# Substitutions in a minibinder against a head-tail adaptor protein

The target is a head-tail adaptor protein from Cyclobacteriaceae, possibly a single domain of it. Its binding site spans strands and loops, mixing hydrophobic side chains with charged, mostly acidic ones.

Target sequence: MNVGGFDRLVRIEEVSITRNSYGEEVIEWVEVETVFAEKYDKLNRESFQANQLVASTSTVFTMYFLDGVTERMRLVDLDTNVIYQIEGIKEVGYREGLQLLTFTKDRFSNE

Starting design, a helical minibinder of 65 residues: SDEEIQREFQSLLRMVVELRERGEPLFPEEVMRRLYRLMFAVMRSDSAVLRSKFMHLLRWMMKNQ

Structure prediction before any mutation:
């Protein structure tokens, strides 16, 4: 695993459900851990659906191994503040690294 | 222990991220003191992973100052 590209600071967050002073449930994202990672946008071959170009972005983050990372968590790139949802987790080597397959909503019209 | 080193690494990382968010210098005296302490602990450790993490932290801080 080449760690020389671990130059991006990324915050891993999980959902925390609490109640406010009015008794209402509040959903918050809380930090699990902040790590250095390599960020790699996979080549997105745009597909044509009904003659429209549909762009999708899959991003792979590679980091040192960390126990307890789940697909329910999300990543925040602390340089751009872009939020990535974790769709897949792959261990690299034996407890050496993780590859996190992530997705963000990013269309040409971008919302 | 490696666990204690990890906790200090994460604590210091949070402090430095907060400094950047506020637009403040990343190398105030408290940060420098904690970096030296962390460096010493990492160097005593037999963990190449911890040493690599420490070097990435330093590199990131210098890039973002």
């Amino acid at each position: 695993m080449n760690v020389g590209g671990f130059d991006r600071l990324v915050r891993i967050e999980e959902v925390s459900i609490t109640r406010n002073s009015y008794g209402e449930e509040v959903i918050e994202w809380v930090e699990v851990e902040t790590v250095f990672a390599e960020k790699y946008d996979k080549l997105n071959r745009e597909s044509f659906q009904a003659n429209q170009l549909v762009a999708s972005t899959s991003t792979v983050f590679t980091m040192y191994f960390l126990d307890g990372v789940t697909e329910r968590m999300r990543l925040v790139d602390l340089d751009t503040n872009v939020i990535y949802q974790i769709e897949g987790i792959k261990e690299v080597g034996y407890r050496e690294g993780l590859q996190l397959l992530t997705f963000t909503k990013d269309r040409f019209s971008n919302e | 222990s490696d666990e204690e080193i990890q906790r200090e690494f994460q604590s210091l990382l949070r402090m430095v991220v907060e400094l950047r968010e506020r637009g403040e210098p990343l190398f105030p005296e408290e940060v420098m003191r904690r970096l030296y302490r962390l460096m010493f602990a990492v160097m005593r450790s037999d963990s190449a992973v911890l040493r690599s993490k420490f070097m990435h932290l330093l590199r990131w801080m210098m890039k973002n100052q």

Every structure and binding outcome here comes from computation rather than experiment.

Initially, binder helix 1 lay against target L9, E31, E33, T34, F36, L78 and D79, while helix 3 met target V3, F6, L9, F36 and Y64. Each candidate was made from the best design so far and compared with it. All substitutions refer to the binder.

## Candidate 1: R20K/Y36E/V49I/K53T

Binder R20 hydrogen-bonded to the backbone of target L78 and formed a salt bridge with D79. Binder V49 and K53 rested on target Y64, while Y36, in helix 2, made no steady contact.

For this variant, the interface was predicted to bind far worse, and the starting design was kept. No reliable pose emerged, leaving the cause unresolved.

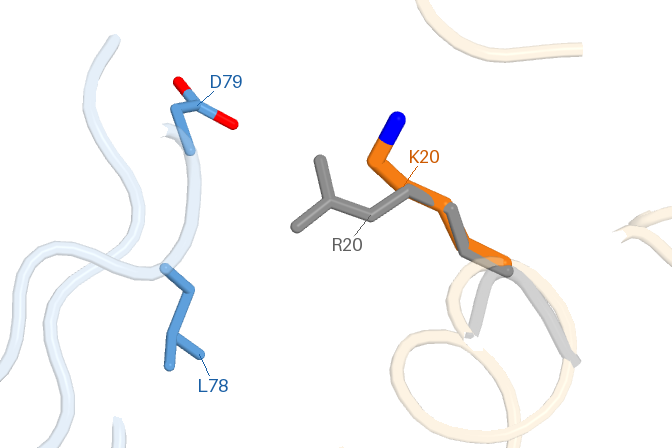
R20K overlaid on the earlier pose near target L78 and D79, with the old side chain gray, the new one orange and target residues blue. These views use one predicted model apiece and draw its polar contacts as dashes; the text goes by what most predictions agree on, which may be fewer bonds.

## Candidate 2: L13I/R20K/H56M

Binder L13 touched target L9, T34 and F36, and binder R20 held target L78 and D79. Binder H56 lay against target F6 and F36 and hydrogen-bonded to the V3 and F6 backbone.

Predicted binding strength was higher than for the starting design, and all three substitutions were carried forward. M56 nestled against target V3, F6, F36 and Y64, I13 retained target L9 and T34, and K20 bonded to the backbone of target L78 and D79. Binder W60 and K63 gained hydrogen bonds to target D79 and the D7 backbone, respectively, although binder F9, R14 and S52 lost contacts. Flexible, nonpolar methionine may suit the aromatic patch better than histidine, but its contribution was not isolated.

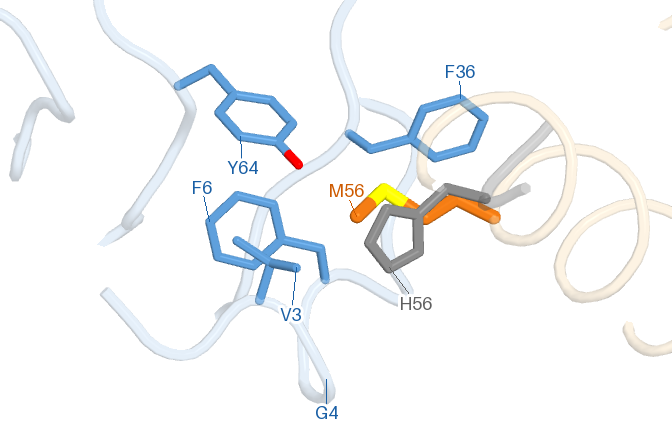
H56M among target V3, F6, F36 and Y64.

## Candidate 3: K63R

Binder K63 hydrogen-bonded to the backbone of target D7 and paired with D79, but sat near the like charge of target R8.

Carrying K63R, the binder formed a stronger predicted interaction, and the substitution was retained. Arginine preserved both favorable contacts without the close approach to target R8, and binder Q6 gained a hydrogen bond to target E33. The broad guanidinium group probably bridged its partners more comfortably.

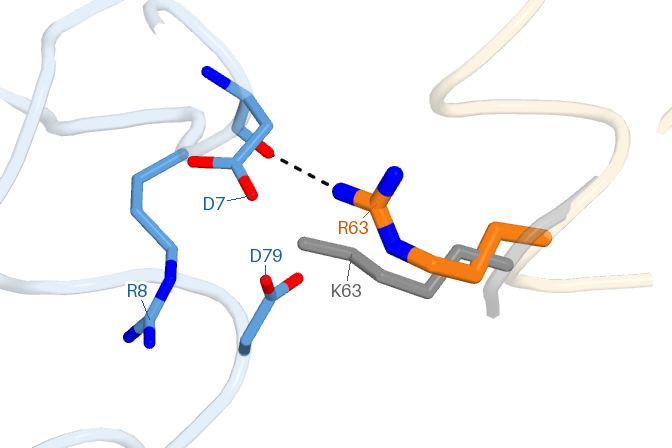
K63R beside target D7, R8 and D79.

## Candidate 4: R14I/K20T/S52T/M56R

Binder R14 formed a salt bridge with target E31, and K20 bonded to the target's L78 backbone. Binder S52 grazed target V3 and Y64, while M56 covered both along with target F6 and F36.

The modelled interface bound far worse, and the variant was discarded. It had no dependable pose. Placing a charge in the hydrophobic patch while removing a salt bridge plausibly contributed.

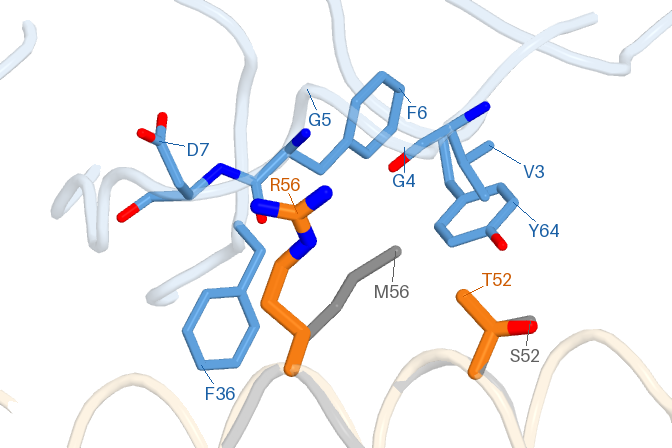
M56R/S52T overlaid on the earlier pose near target V3, F6, F36 and Y64.

## Candidate 5: I13S/V49I/W60I

Binder I13 contacted target L9 and T34, and V49 met target Y64. Binder W60 lay across target L9 and F36 and hydrogen-bonded to D79.

Computed binding strength was far lower than for the best design so far. The binder adopted a different pose, with S13 disengaged, I49 on target Y94, and I60 on target V3, F6 and F36. Shrinking both side chains over target L9 may have removed an anchor.

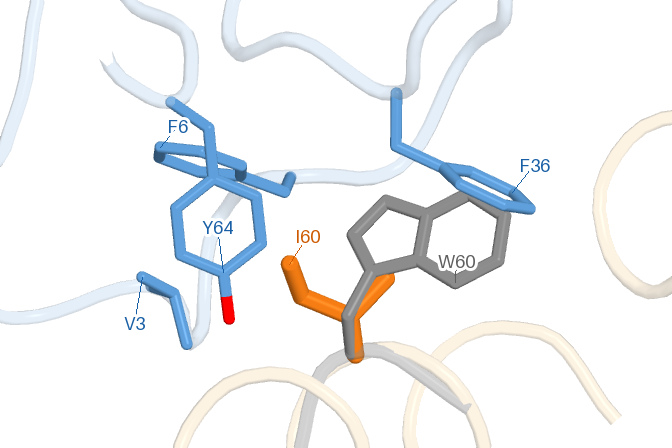
W60I near target V3, F6, F36 and Y64, with the old binder overlaid on the new pose.

## Candidate 6: V17A

Binder V17, in helix 1, packed against target L78.

With V17A, the predicted interaction was weaker, so valine stayed. Alanine scarcely reached target L78, and the bond from binder Q6 to target E33 disappeared. Valine's extra methyl groups apparently supplied useful hydrophobic contact.

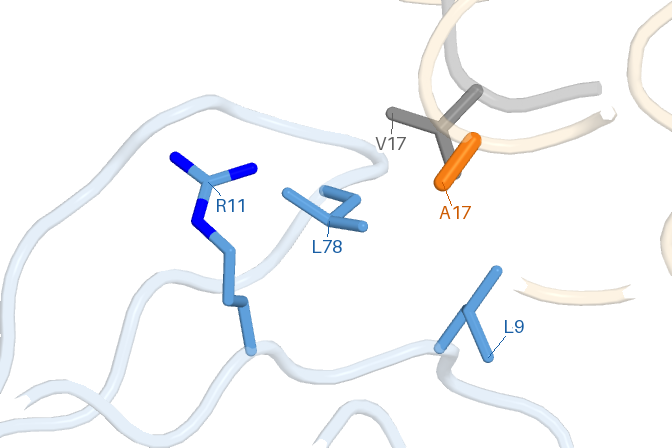
V17A near target L9, R11 and L78.

## Candidate 7: Q10F/W60L/N64M

Binder Q10 lay against target E33 and hydrogen-bonded to the T34 backbone. Binder W60 engaged target L9, F36 and D79, the last of which binder N64 only brushed.

This interface was predicted to bind far worse, and its pose was uncertain. Phenylalanine and leucine side chains cannot form the hydrogen bonds of glutamine and tryptophan, which may explain part of the loss.

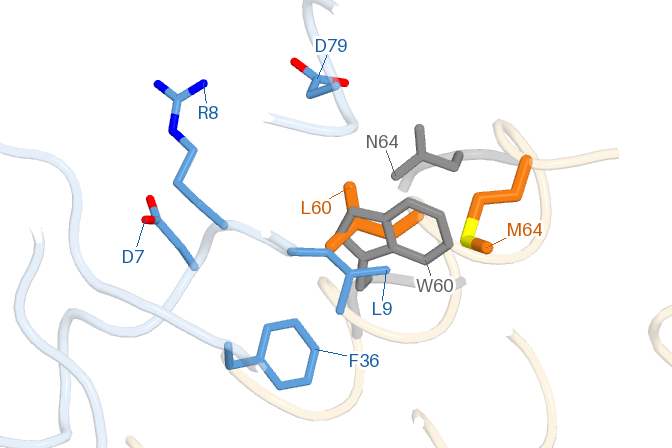
W60L/N64M near target L9, F36 and D79.

## Candidate 8: Q10N/I13F/R14Q/R63E

Binder Q10, I13 and R14 lined the target strands at L9, E31, E33 and T34, while R63 linked target D7 and D79.

Expected binding strength fell far below that of the best design so far. No convincing pose was found. Both replaced arginines had formed salt bridges, and glutamate at position 63 would probably repel target D79.

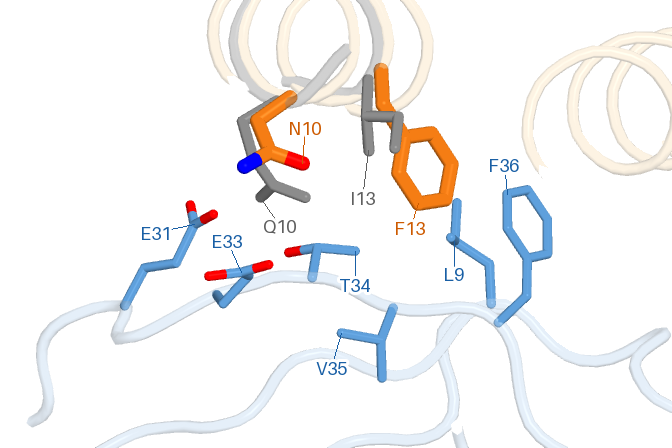
I13F/Q10N overlaid on the earlier pose near target L9, E33, T34 and F36.

## Candidate 9: R51A

Binder R51, in helix 3, had no persistent contact with the target.

Carrying R51A, the binder formed a weaker predicted interaction, so arginine stayed. Alanine made no steady contact either, although the distant bond from binder Q6 to target E33 was lost. The local contacts did not explain the result.

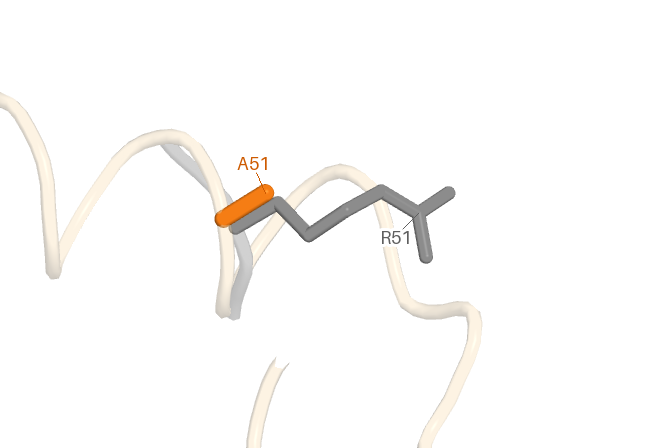
R51A, with no target residue close enough to draw.

## Candidate 10: V17W/V49F/L57Y

Binder V17, V49 and L57 rested on target L78, Y64 and F36, respectively.

For this variant, the computed interface bound far worse. The binder could not be placed reliably, perhaps because the larger aromatic side chains crowded a surface that already fitted closely.

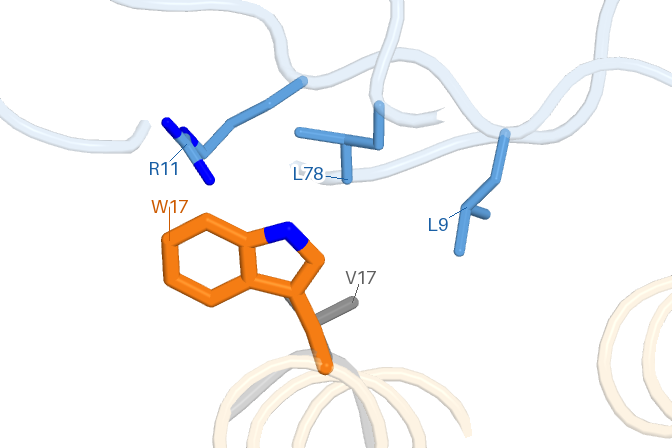
V17W overlaid on the earlier pose near target L9, R11 and L78.

## Candidate 11: M15D/V49K/S52N/K53T

Binder V49 and K53 both leaned on target Y64, and S52 lightly touched target V3 and Y64. Binder M15 had no steady partner on the target.

Predicted binding strength was higher than for the best design so far, and all four substitutions were carried forward. N52 packed against target V3 and hydrogen-bonded to Y64, K49 retained target Y64, and T53 met target F36. D15 stayed outside the interface. Binder E21 lost a salt bridge to target R11, and M56 lost target Y64. Asparagine's longer reach may have helped, but no substitution could be credited individually.

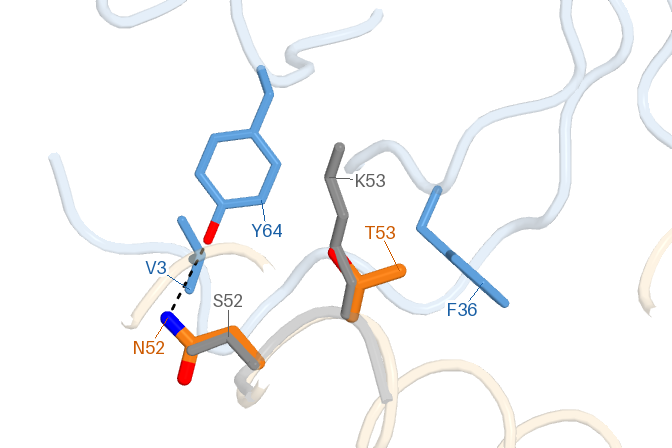
S52N/K53T beside target V3, F36 and Y64.

## Candidate 12: L12V

Binder L12, in helix 1, made no lasting target contact.

With L12V, the modelled interaction roughly matched that of the best design so far, and the change was not adopted. Valine also stayed clear of the target, which probably explains the tolerance.

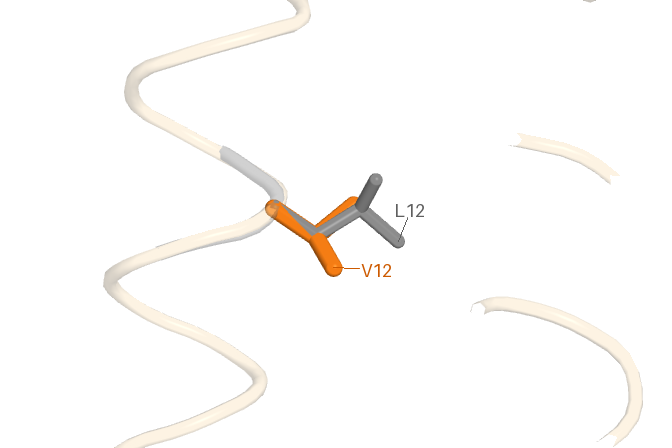
L12V, with no target residue within drawing range.

## Candidate 13: I13Q/V17R/K20V

Binder I13 covered target L9 and T34. Binder V17 packed against target L78, whose backbone accepted a hydrogen bond from binder K20.

The interface was expected to bind far worse, and no trustworthy pose resulted. Polar side chains would likely match the target's leucines poorly, while valine could not replace the lysine's hydrogen bond.

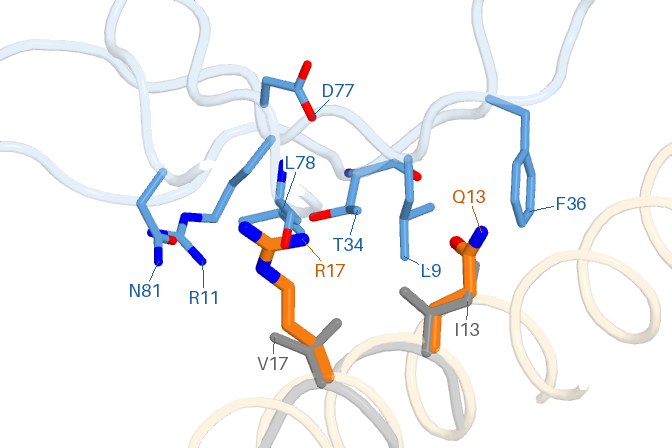
I13Q/V17R overlaid on the earlier pose near target L9, R11, T34 and L78.

## Candidate 14: L19R/Y36V/F54Y

Binder L19, Y36 and F54, one in each helix, had no stable target contacts.

Computed binding strength seemed level with the best design so far, which was kept. None of the replacements engaged the target. Binder R14 lost its packing against target E31, apparently at little cost.

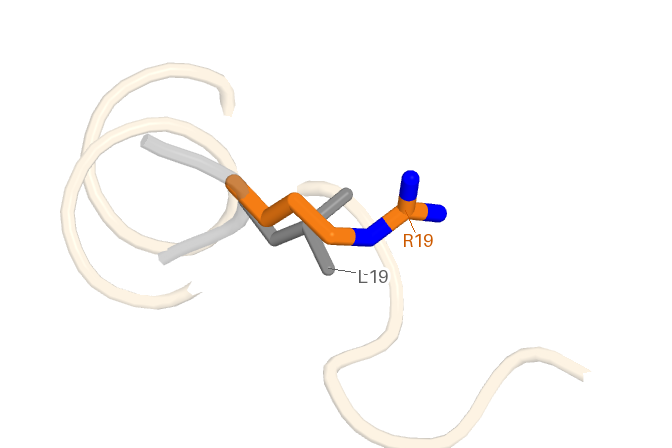
L19R, with no target residue near enough to show.

## Candidate 15: F9L/Y36V/F40G

Binder F9 had lost contact with target F36 in candidate 2, and binder Y36 and F40, in helix 2, lay outside the interface.

Carrying these substitutions, the binder formed a predicted interaction of about the same strength, and none was retained. The new residues made no steady target contact. Binder E21 regained its salt bridge with target R11 without evident benefit.

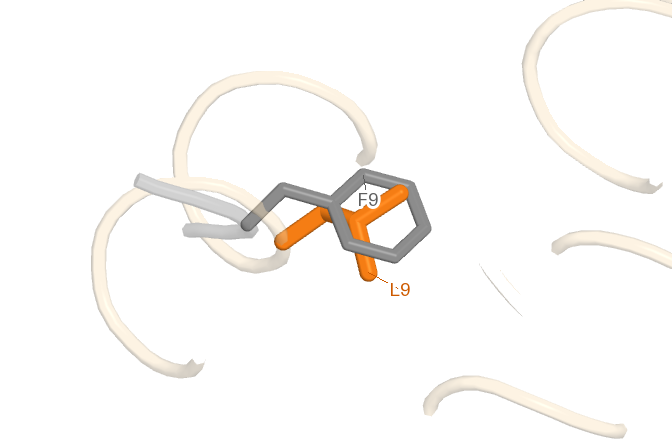
F9L, with no target residue close enough to appear.

## Candidate 16: I13S/R14W/K20Y/W60F

Binder I13 touched target L9 and T34, and W60 engaged target L9, F36 and D79. Binder R14 paired with target E31, and K20 bonded to the target's L78 backbone.

For this variant, the interface was predicted to bind far worse, with no well-defined pose. Reduced coverage of target L9 and the loss of polar partners for target E31 and D79 were plausible causes.

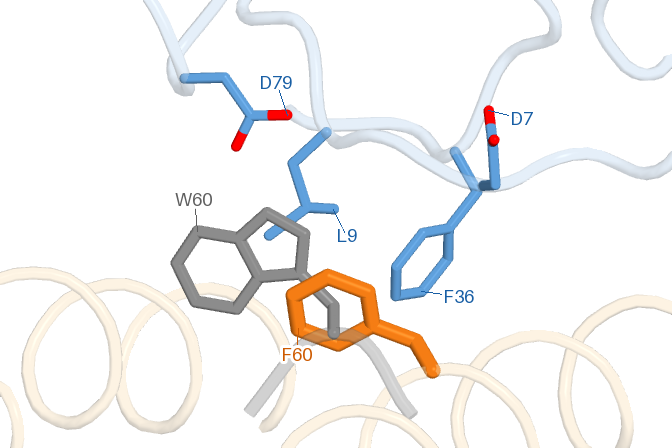
W60F near target D7, L9, F36 and D79.

## Candidate 17: F9L

Binder F9, which had no steady target contact, was now substituted alone.

Modelled binding strength was about level with the best design so far, so phenylalanine stayed. Leucine remained off the interface, and the salt bridge from binder E21 to target R11 reappeared, again suggesting that this pairing added little.

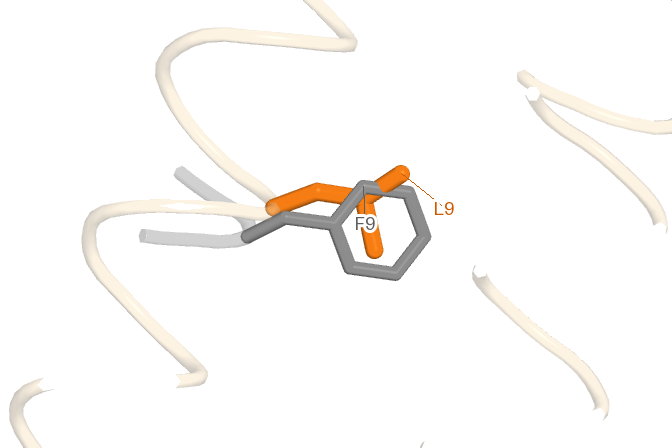
F9L, shown without target residues because none lies close enough.

## Candidate 18: Q10E/R14K/V17W/L57K

Binder Q10 contacted target E33 and T34, and R14 paired with target E31. Binder V17 and L57 sat against target L78 and F36, respectively.

With these substitutions, the predicted interaction was far weaker, and the pose was unresolved. Glutamate may have repelled target E33, while lysine at position 57 would bring a charge onto a hydrophobic surface. V17W had also appeared in candidate 10, but was never tested alone.

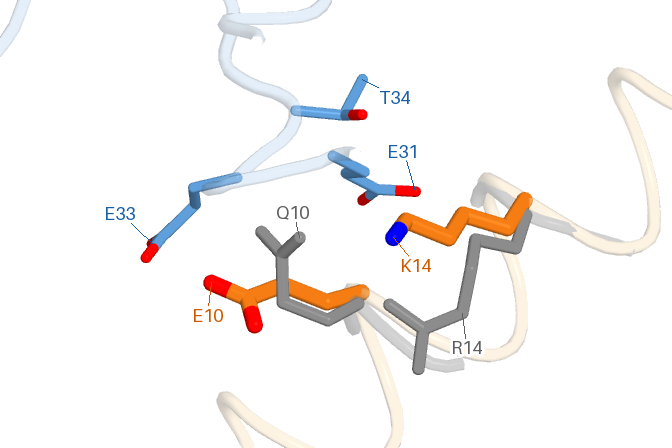
Q10E/R14K overlaid on the earlier pose near target E31, E33 and T34.

## Candidate 19: R14N/N52Y/M56P

Binder R14 formed a salt bridge with target E31, N52 touched target V3 and bonded to Y64, and binder M56 covered target V3, F6 and F36.

The computed interface bound far worse. N14 only skimmed target E31 and T34, Y52 kept just target V3, and P56 just target F36. Binder Q10 lost its packing against target E33, and R63 approached the like charge of target R8. New contacts from binder E21 to target R11 and binder W60 to target L78 did not compensate. Proline probably covered the patch poorly and may also have distorted helix 3.

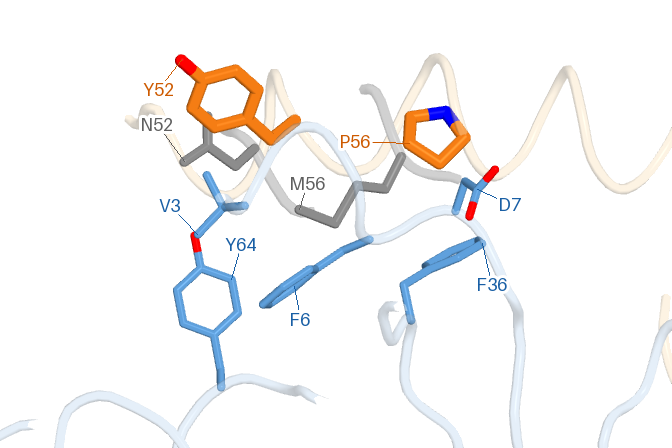
M56P/N52Y near target V3, F6, F36 and Y64.

## The resulting design: L13I/M15D/R20K/V49K/S52N/K53T/H56M/K63R

Candidate 11, which inherited the substitutions of candidates 2 and 3, was the best overall. Its interface was modelled with confidence, and it was predicted to bind far better than the starting design.

Final sequence: SDEEIQREFQSLIRDVVELKERGEPLFPEEVMRRLYRLMFAVMRSDSAKLRNTFMMLLRWMMRNQ

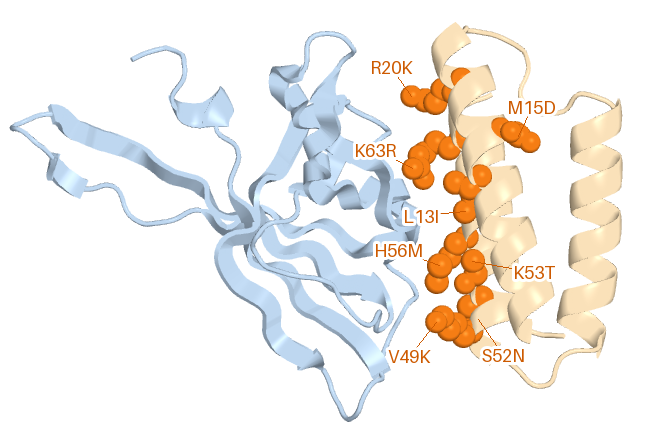
The final complex, with the target pale blue, the binder pale orange and side chains that differ from the start as orange spheres.

## What this target wants from a binder

The predictions favored a hydrophobic center built from helices 1 and 3. Medium-sized aliphatic side chains at binder positions 13, 17 and 57 covered target L9, L78 and F36, respectively. Methionine at 56 spread over target V3, F6 and F36, and tryptophan at 60 combined nonpolar packing with a hydrogen bond to target D79.

Around that center, they favored hydrogen-bond donors and positive charges: binder Q6 and Q10 at target E33 and T34, R14 at target E31, K20 at the target's L78 backbone, N52 at target Y64, and R63 at target D7 and D79. Binder K49 and T53 added packing against target Y64 and F36. Single substitutions supported arginine over lysine at 63, valine over alanine at 17 and, for unclear reasons, arginine over alanine at 51. The other preferences were inferred from contacts and grouped changes.

The predictions disfavored combinations that put charge or proline in the center, markedly shrank or enlarged its side chains, or set acidic residues opposite the target's own. Binder positions 9, 12, 19, 40 and 54 tolerated the replacements tried, as did 36 with valine, but offered no predicted gain.